# A Nanobody Against SdhE: Reading an Interface Residue by Residue

## The site and its neighbors

A tyrosine in a loop, flanked by acidic and greasy helix residues, gives this site its character. It offers an aromatic surface for packing, while the glutamates nearby favor positive charge. The target is the FAD assembly factor SdhE from *Sulfuricella*, a member of a family that helps attach the FAD cofactor to succinate dehydrogenase. The binder is a nanobody, a single antibody domain that meets its target mainly through three loops, CDR1, CDR2 and CDR3. Everything reported here, structures and binding outcomes alike, was computed from models of the two proteins together; nothing was measured.

Target sequence: MISEEENSVGDLTPCPSPLTHHSRIRWDCRRGMLELDIVLARFMEQNFERLTQQEVEAFKELLAYSDPDLWGLLQSTDTGVDDNVRKVLLLLRQY

Starting nanobody sequence: QVQLQESGGGLVQPGGSLRLSCAASGTPYPLLAAGWYRQAPGKERELVASIRGGGSLEYAESVEGRFTISRDNVKNTLYLQMNSLKPEDTAMYYCRDRLFSSWGQGTQVTVSS

The two are predicted to dock like this:
Amino acid sequence: MISEEENSVGDLTPCPSPLTHHSRIRWDCRRGMLELDIVLARFMEQNFERLTQQEVEAFKELLAYSDPDLWGLLQSTDTGVDDNVRKVLLLLRQY
Amino acid sequence: QVQLQESGGGLVQPGGSLRLSCAASGTPYPLLAAGWYRQAPGKERELVASIRGGGSLEYAESVEGRFTISRDNVKNTLYLQMNSLKPEDTAMYYCRDRLFSSWGQGTQVTVSS
């Protein structure tokens, strides 16, 4: 499946294969560590659509970390962490 | 608490090269999303080059083709290789970590004959 939007034509010509706007993010949420997969799936279902753009960018940067580093960030205190990153981490920790 | 220390600045003639380093300490996490900024006297701090967590690179148009950002995860150090330096590149150069929104103290680069 293509993760980028296809070229759009005018309003009267519907695109035959609509693309998911956030498919790269959903791909990066599949980690292979069960604990992270559960946390990220819940976050995508319950929180992602209400994020500001700055919070989405913070989330994308967090997804670039390895599984051990991301898990460690979720388990640690947020001393000195960027405000947008801190907000996303707090949402990820909700159960 | 994360601390960033820039080094490698100095006085160089036009056309010369410098390599800046930014060493991170006080954190178990690597500098994945980080960048270099510069500020000339009387001007606002501007982005020079950055690397995102996914590895994509961004350069200011004025330095593209001359500067190269890189990182060494073993040393937890960000680098800026600056080639073909011009007097317009004279500025204080700062390193920034986006996870902690931390800035270093800066290293001065002066390009003059």

Residues are numbered sequentially along each chain, so the nanobody numbers do not follow an antibody numbering scheme.

The tyrosine is the target's Tyr65. Around it lay the target's Glu57, Glu61, Ala64, Asp69 and Leu73 on helices, and Gly80, Val81 and Asp82 in a loop. In the starting model, the binder's CDR1 placed Tyr29 against Asp69 and Leu73, and Pro30 and Leu32 against Tyr65. CDR2 supplied Arg52, which formed salt bridges with Glu57 and Glu61, and Gly53, whose backbone hydrogen-bonded to Glu61. CDR3 brought Leu99 and Phe100 to the target's hydrophobic residues. The starting design was the first running best.

## Around Tyr65, Val81 and Asp82

The first candidate carried R98K in CDR3. In the running best, Arg98 made only slight contact with the target's Asp82 and Val85.

The substitution was predicted to be tolerated, with essentially no change, and the running best kept Arg98. Lys98 still grazed Asp82, though the backbone hydrogen bond from the binder's Pro30 to Tyr65 was lost in the model. Arginine and lysine are both positively charged, which probably explains why so little changed.

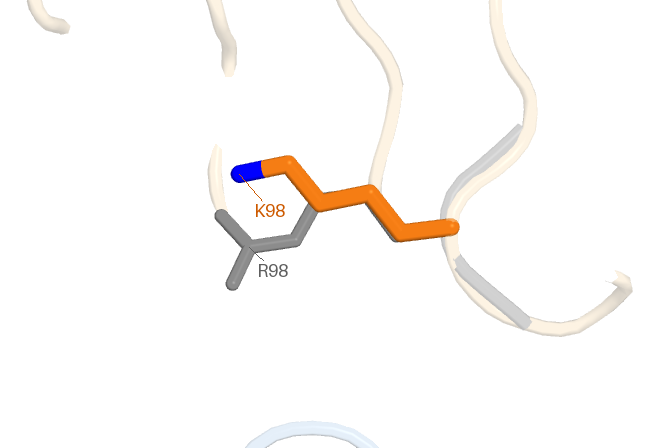
R98K, with the old side chain in gray, the new one in orange and target residues in blue wherever they are drawn; none lies close enough to appear here. The close-ups each come from a single predicted structure, whose polar contacts are dashed; only those that persist from model to model count as bonds in the text.

Next came L32F, in CDR1. Leu32 packed against the target's Ala64 and Tyr65, a small hydrophobic patch.

This substitution was predicted to be severely damaging, so Leu32 stayed. The model no longer settled on a reliable placement for the binder, and no new contacts could be read from it. Phenylalanine is also hydrophobic, so the likelier problem was its greater size.

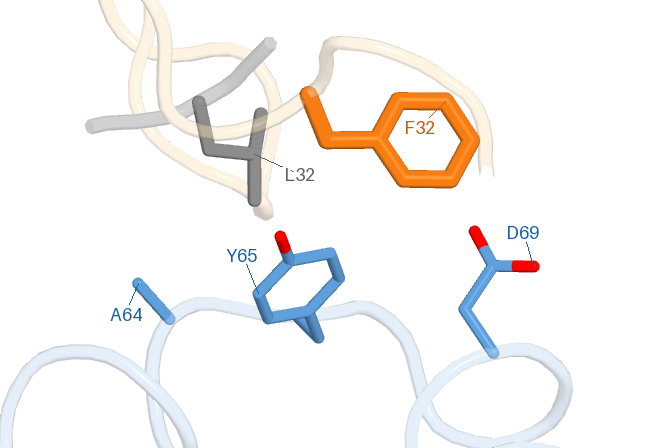
L32F beside the target's Ala64, Tyr65 and Asp69.

The third candidate tested L99F, in CDR3. Leu99 packed on the target's Tyr65, Leu73 and Val85, while its backbone hydrogen-bonded with the backbone of Asp82.

Predicted affinity decreased, clearly though not drastically, and Leu99 was retained. Here too the modeled arrangement was too uncertain to show what Phe99 would touch. The bulk of the aromatic ring may have been hard to accommodate where leucine had fitted.

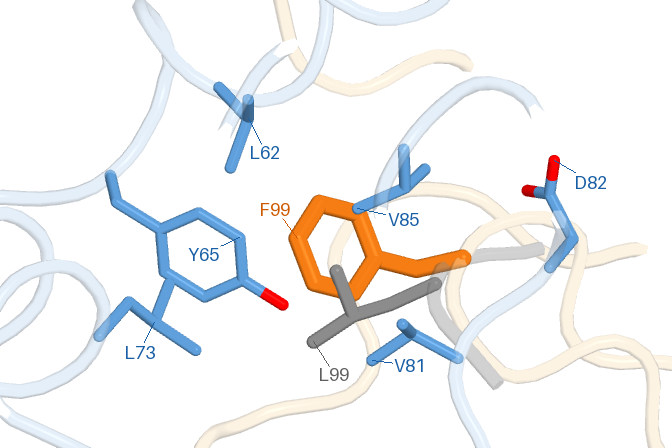
L99F among the target's Leu62, Tyr65, Leu73, Val81, Asp82 and Val85.

One position along, F100H replaced a phenylalanine that had packed on Gly80 and Val81 of the target.

The predicted effect was strongly negative, and the running best was unchanged. His100 had no dependable position in the model. Histidine is more polar than phenylalanine, so it was probably a poorer partner for a hydrophobic neighbor such as Val81.

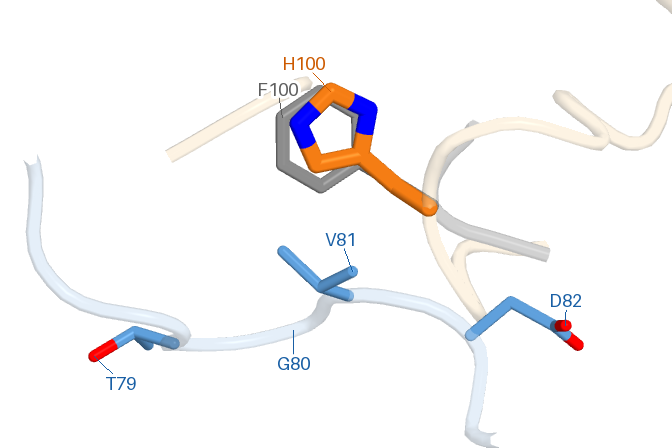
F100H near the target's Thr79, Gly80, Val81 and Asp82.

## Across all three loops

A triple candidate, P30K/G53L/S101V, changed each loop at once. Pro30 packed on the target's Tyr65 and hydrogen-bonded to it through its backbone. Gly53 made its backbone hydrogen bond to Glu61, and Ser101 packed on Asp82.

The combination was predicted to be heavily damaging, and none of it was carried forward. The model gave no trustworthy view of the three new residues. Valine offers nothing to match the charge of Asp82, which may have contributed, but the loss cannot be assigned to any one substitution.

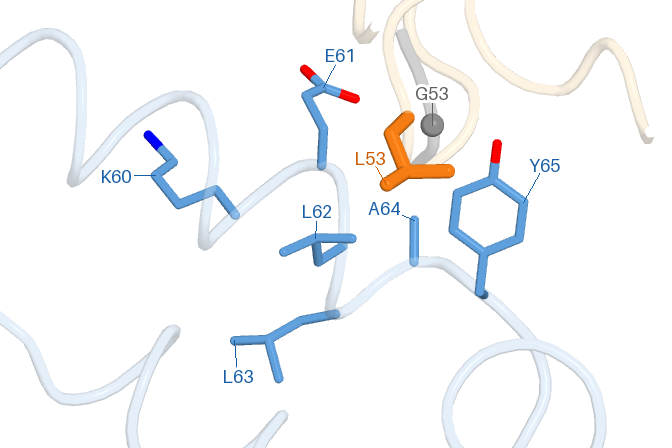
G53L, laid onto the earlier design's pose, near the target's Lys60, Glu61, Leu62, Leu63, Ala64 and Tyr65.

Another triple followed, G54S/R98S/S101G. In the running best, Gly54 brushed the target's Ala64, Arg98 lightly touched Asp82 and Val85, and Ser101 packed on Asp82.

This time there was a predicted gain, and all three substitutions entered the running best. Ser54 and Ser98 kept the same light contacts as their predecessors, Gly101 touched Asp82 only slightly, and Leu99 no longer packed on Val85. The listed contacts therefore do not explain the improvement, and the benefit belongs to the set as a whole.

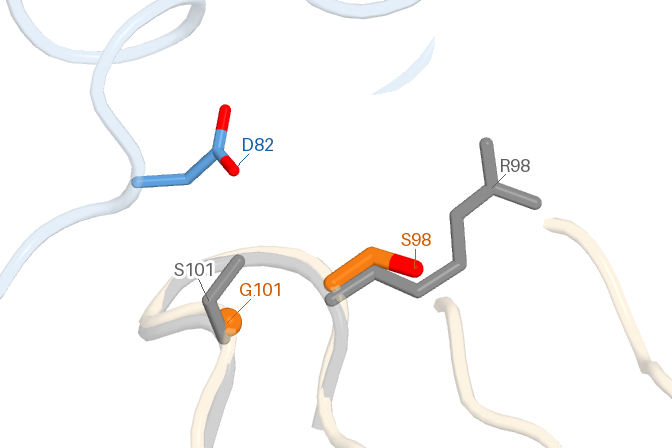
R98S and S101G beside the target's Asp82.

The new running best was then challenged with G53D/L99M/G101S. Gly53 still hydrogen-bonded to Glu61 through its backbone. Leu99 packed on Leu73 and kept its backbone pairing with Asp82, and Gly101 had only its faint contact with Asp82.

The result was predicted to be severely harmful, so Gly53, Leu99 and Gly101 all remained. The new residues could not be placed with confidence. Asp53 would have brought a negative charge toward the target's Glu61, a plausible source of repulsion, but the trial does not separate its effect from those of Met99 and Ser101.

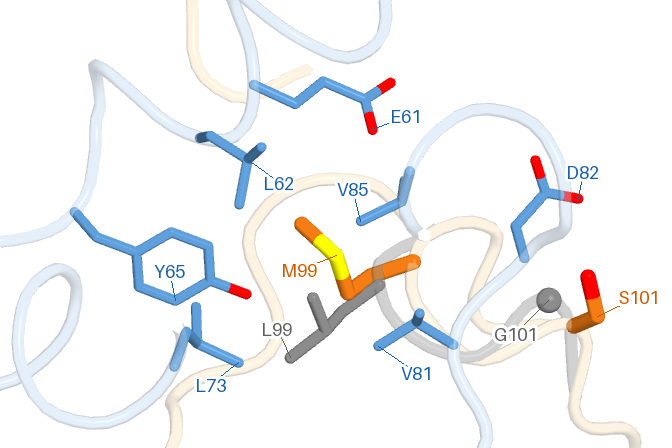
L99M and G101S among the target's Glu61, Leu62, Tyr65, Leu73, Val81, Asp82 and Val85.

## Tyr65, Leu73 and Asp82

L31I made a subtle change in CDR1, exchanging one hydrophobic side chain for another of the same size but different branching. Leu31 had no steady contact with the target.

The substitution was predicted to be advantageous, and Ile31 joined the running best. It now lightly touched the target's Tyr65. That small hydrophobic contact may have helped, although it seems too slight to account for the gain by itself.

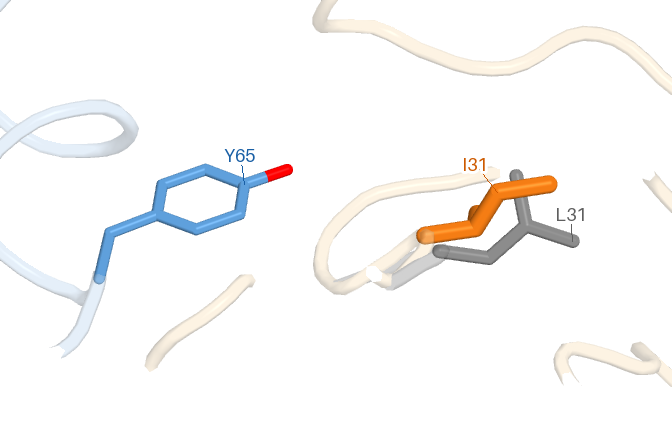
L31I beside the target's Tyr65.

Attention returned to CDR3 with L99V. Leu99 was packing on the target's Leu73 and pairing through its backbone with Asp82.

Predicted affinity was essentially unchanged, and the running best kept leucine. Val99 packed on Tyr65 and Val85 instead, its backbone bond with Asp82 survived, and the neighboring Phe100 took up packing on Leu73. Valine is smaller than leucine but still hydrophobic, which probably let it serve in the same setting.

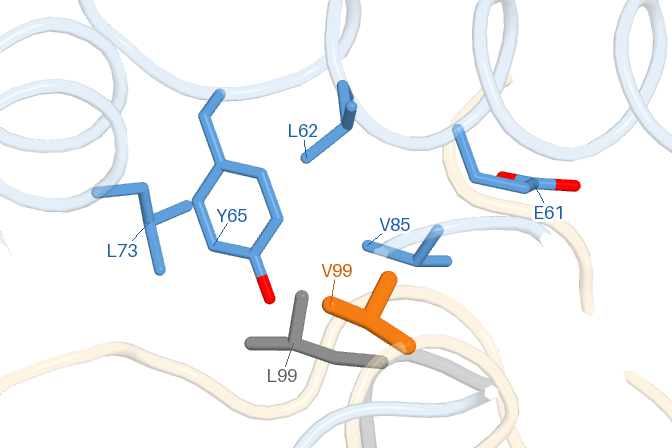
L99V near the target's Glu61, Leu62, Tyr65, Leu73 and Val85.

G101I then placed a large hydrophobic side chain where Gly101 had barely met the target's Asp82.

This was predicted to be harmful, and glycine stayed. Yet the model showed more contact: Ile101 packed on Asp82, and Leu99 gained packing on Tyr65 and Val85. Contact alone was evidently not enough. Setting a greasy side chain against a charged aspartate is a likely reason for the loss.

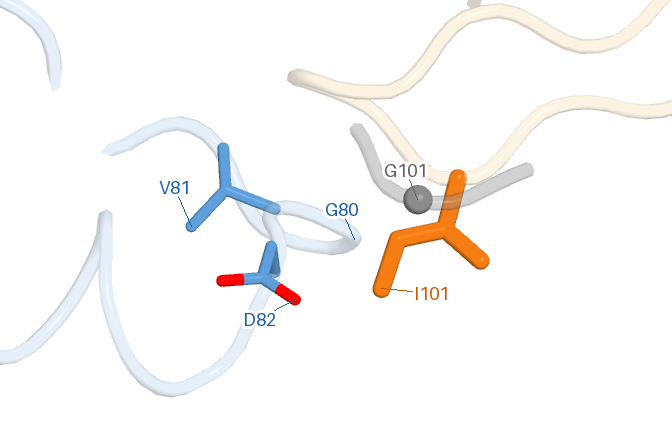
G101I beside the target's Gly80, Val81 and Asp82.

L99S examined the neighboring leucine again, whose packing on Leu73 and backbone bond with Asp82 were both still in place.

The predicted effect was strongly negative, and Leu99 was kept. No reliable arrangement emerged for Ser99. Serine is small and polar, so it probably could not replace leucine's hydrophobic packing, a part that valine had been able to play.

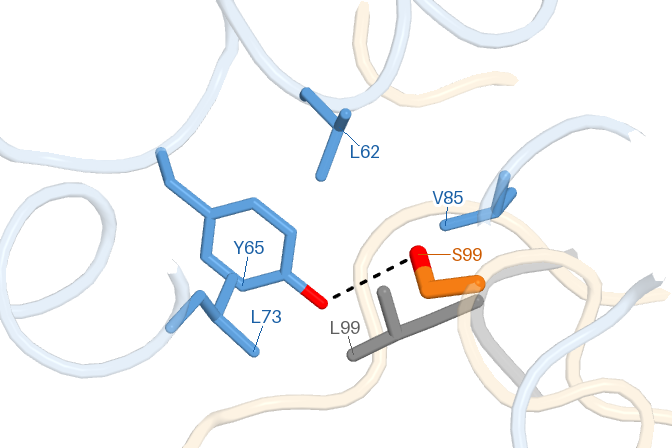
L99S among the target's Leu62, Tyr65, Leu73 and Val85.

## CDR1 at Asp69, Gly72 and Leu73

Y29P addressed the tyrosine at the start of the CDR1 contact. Tyr29 packed on the target's Asp69 and Leu73, and its side chain hydrogen-bonded to the backbone of Gly72 and Leu73.

The substitution was predicted to be severely damaging, and Tyr29 remained. Pro29 still packed on Leu73 and also reached Tyr65, while Leu99 gained packing on Tyr65 and Val85. What had gone was the side-chain hydrogen bonding, which proline's side chain cannot provide; that loss is the probable cause.

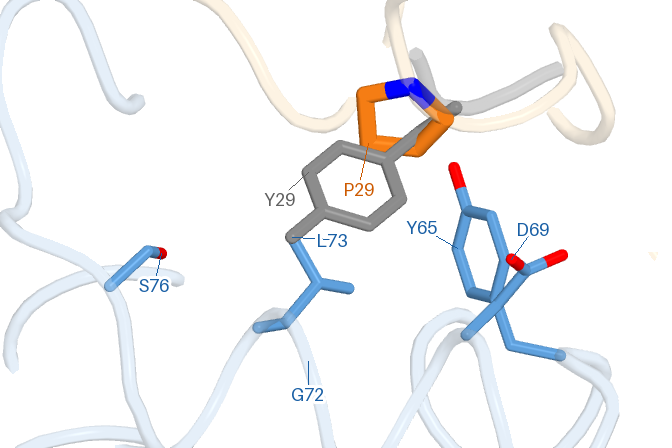
Y29P near the target's Tyr65, Asp69, Gly72, Leu73 and Ser76.

Y29H tried a ring that can form hydrogen bonds, in place of the same Tyr29 contacts with Asp69, Gly72 and Leu73.

A large predicted loss followed, and the running best again stood. His29 hydrogen-bonded to Asp69 and packed on Asp69, Gly72 and Leu73, with Leu99 once more reaching Tyr65 and Val85. Tyrosine's bonding to the target's backbone was missing, however, and the new bond to Asp69 apparently did not make up for it.

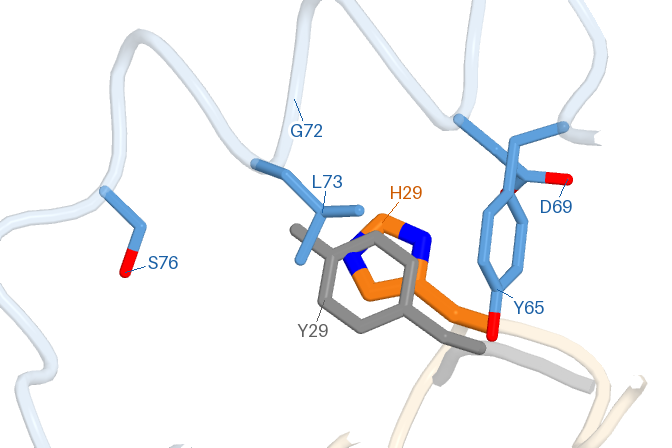
Y29H beside the target's Tyr65, Asp69, Gly72, Leu73 and Ser76.

The next candidate, Y29T/R52K/G53L, joined CDR1 to CDR2. Tyr29 held the contacts just described, Arg52 formed salt bridges with the target's Glu57 and Glu61, and Gly53 gave its backbone hydrogen bond to Glu61.

It was predicted to be severely harmful, and no part was adopted. The model could not place the new residues dependably. Threonine lacks tyrosine's aromatic ring, which may have cost packing, but the shares due to Lys52 and Leu53 remain unknown.

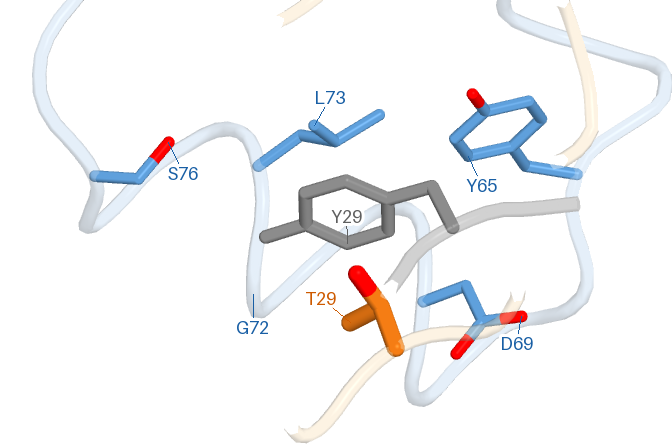
Y29T near the target's Tyr65, Asp69, Gly72, Leu73 and Ser76.

## The face toward Glu61

A33G removed a methyl group in CDR1. Ala33 had packed on the target's Glu61.

Predicted affinity increased, and Gly33 was carried forward. Gly33 only skimmed Glu61, and Arg52 lost its salt bridge with that same residue. Since the visible changes were losses, the contacts do not explain the gain.

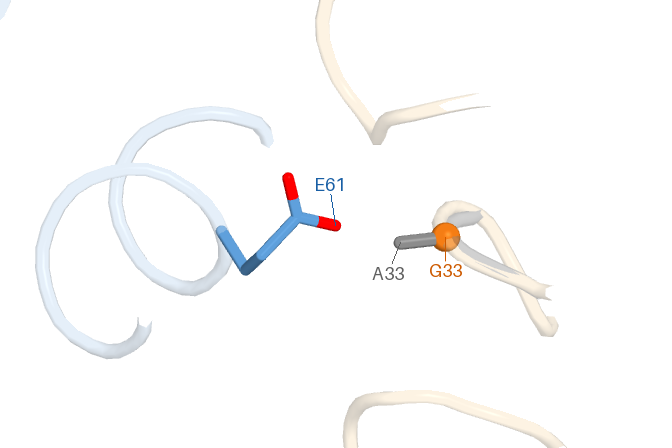
A33G beside the target's Glu61.

S98K returned a positive charge to CDR3. By this stage, Ser98 was packing on the target's Glu61.

The change was predicted to be neutral, so the running best kept serine. Lys98 also packed on Glu61, but the binder's Arg52 now lay close to the target's Lys60. Repulsion between those like charges may have offset any attraction between Lys98 and Glu61.

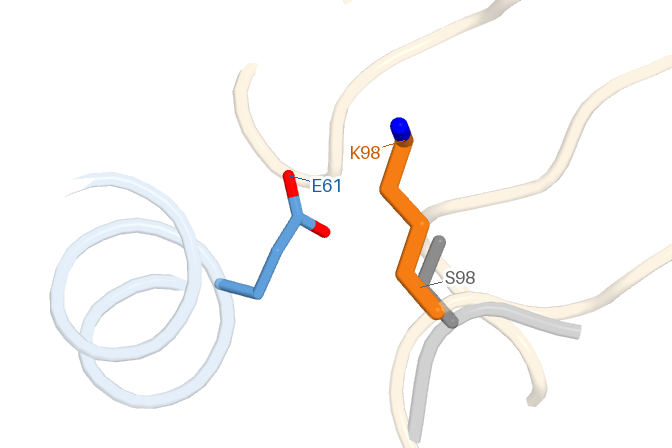
S98K beside the target's Glu61.

## The assembled interface

The overall best was the running best after A33G. It carried L31I/A33G/G54S/R98S/S101G relative to the start, and its predicted affinity was far higher.

Final nanobody sequence: QVQLQESGGGLVQPGGSLRLSCAASGTPYPILGAGWYRQAPGKERELVASIRGSGSLEYAESVEGRFTISRDNVKNTLYLQMNSLKPEDTAMYYCRDSLFGSWGQGTQVTVSS

In this model, Tyr29, Pro30 and Leu32 kept their starting contacts. Arg52 held its salt bridge with Glu57, and Gly53 its backbone bond to Glu61. Ser98 packed on Glu61, Leu99 on Tyr65 and Leu73, and Phe100 on Val81. The backbones of both Leu99 and Phe100 hydrogen-bonded with that of Asp82.

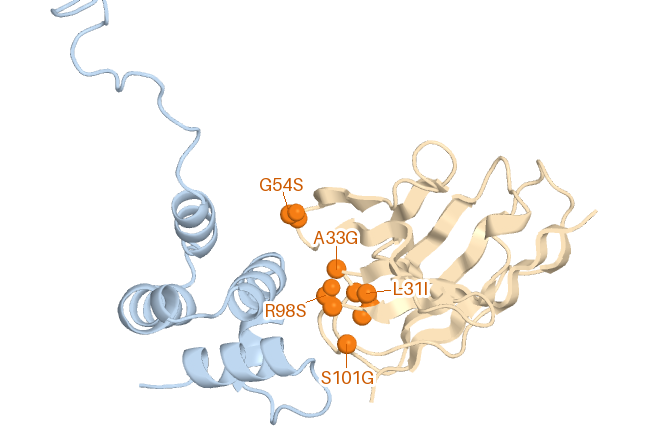
The whole final complex, with the target in pale blue, the binder in pale orange and the side chains that differ from the start as orange spheres.

## What this target wants from a binder

The predictions favor a tyrosine at binder position 29, packing on Asp69 and Leu73 while its side chain bonds to the backbone of Gly72 and Leu73. Proline and histidine each failed there alone, even though both kept some packing.

At position 99, they favor a mid-sized aliphatic side chain facing Tyr65 and Leu73. Leucine and valine were predicted to be equivalent, phenylalanine worse and serine much worse; methionine was seen only in a combination. Leucine at 32 and phenylalanine at 100 also appear important, though each was tested against just one alternative.

Near Asp82, position 101 seems to suit a small residue. Isoleucine was harmful on its own, while the evidence on glycine, serine and valine comes from combinations. Position 98 is more forgiving: lysine was neutral against both arginine and serine.

Toward the glutamates, keeping Arg52 and Gly53 is the cautious choice, as is keeping Pro30 against Tyr65. Their replacements appeared only in damaging combinations, so their individual importance is unproven. Isoleucine at 31 and glycine at 33 each brought a predicted gain alone, whereas serine at 54 was never isolated.

What the predictions advise against is bulk at position 32, polarity at 99 or 100, and a large greasy side chain against Asp82. They also caution against judging a substitution by added contacts alone, since some changes that gained contacts were predicted to weaken binding.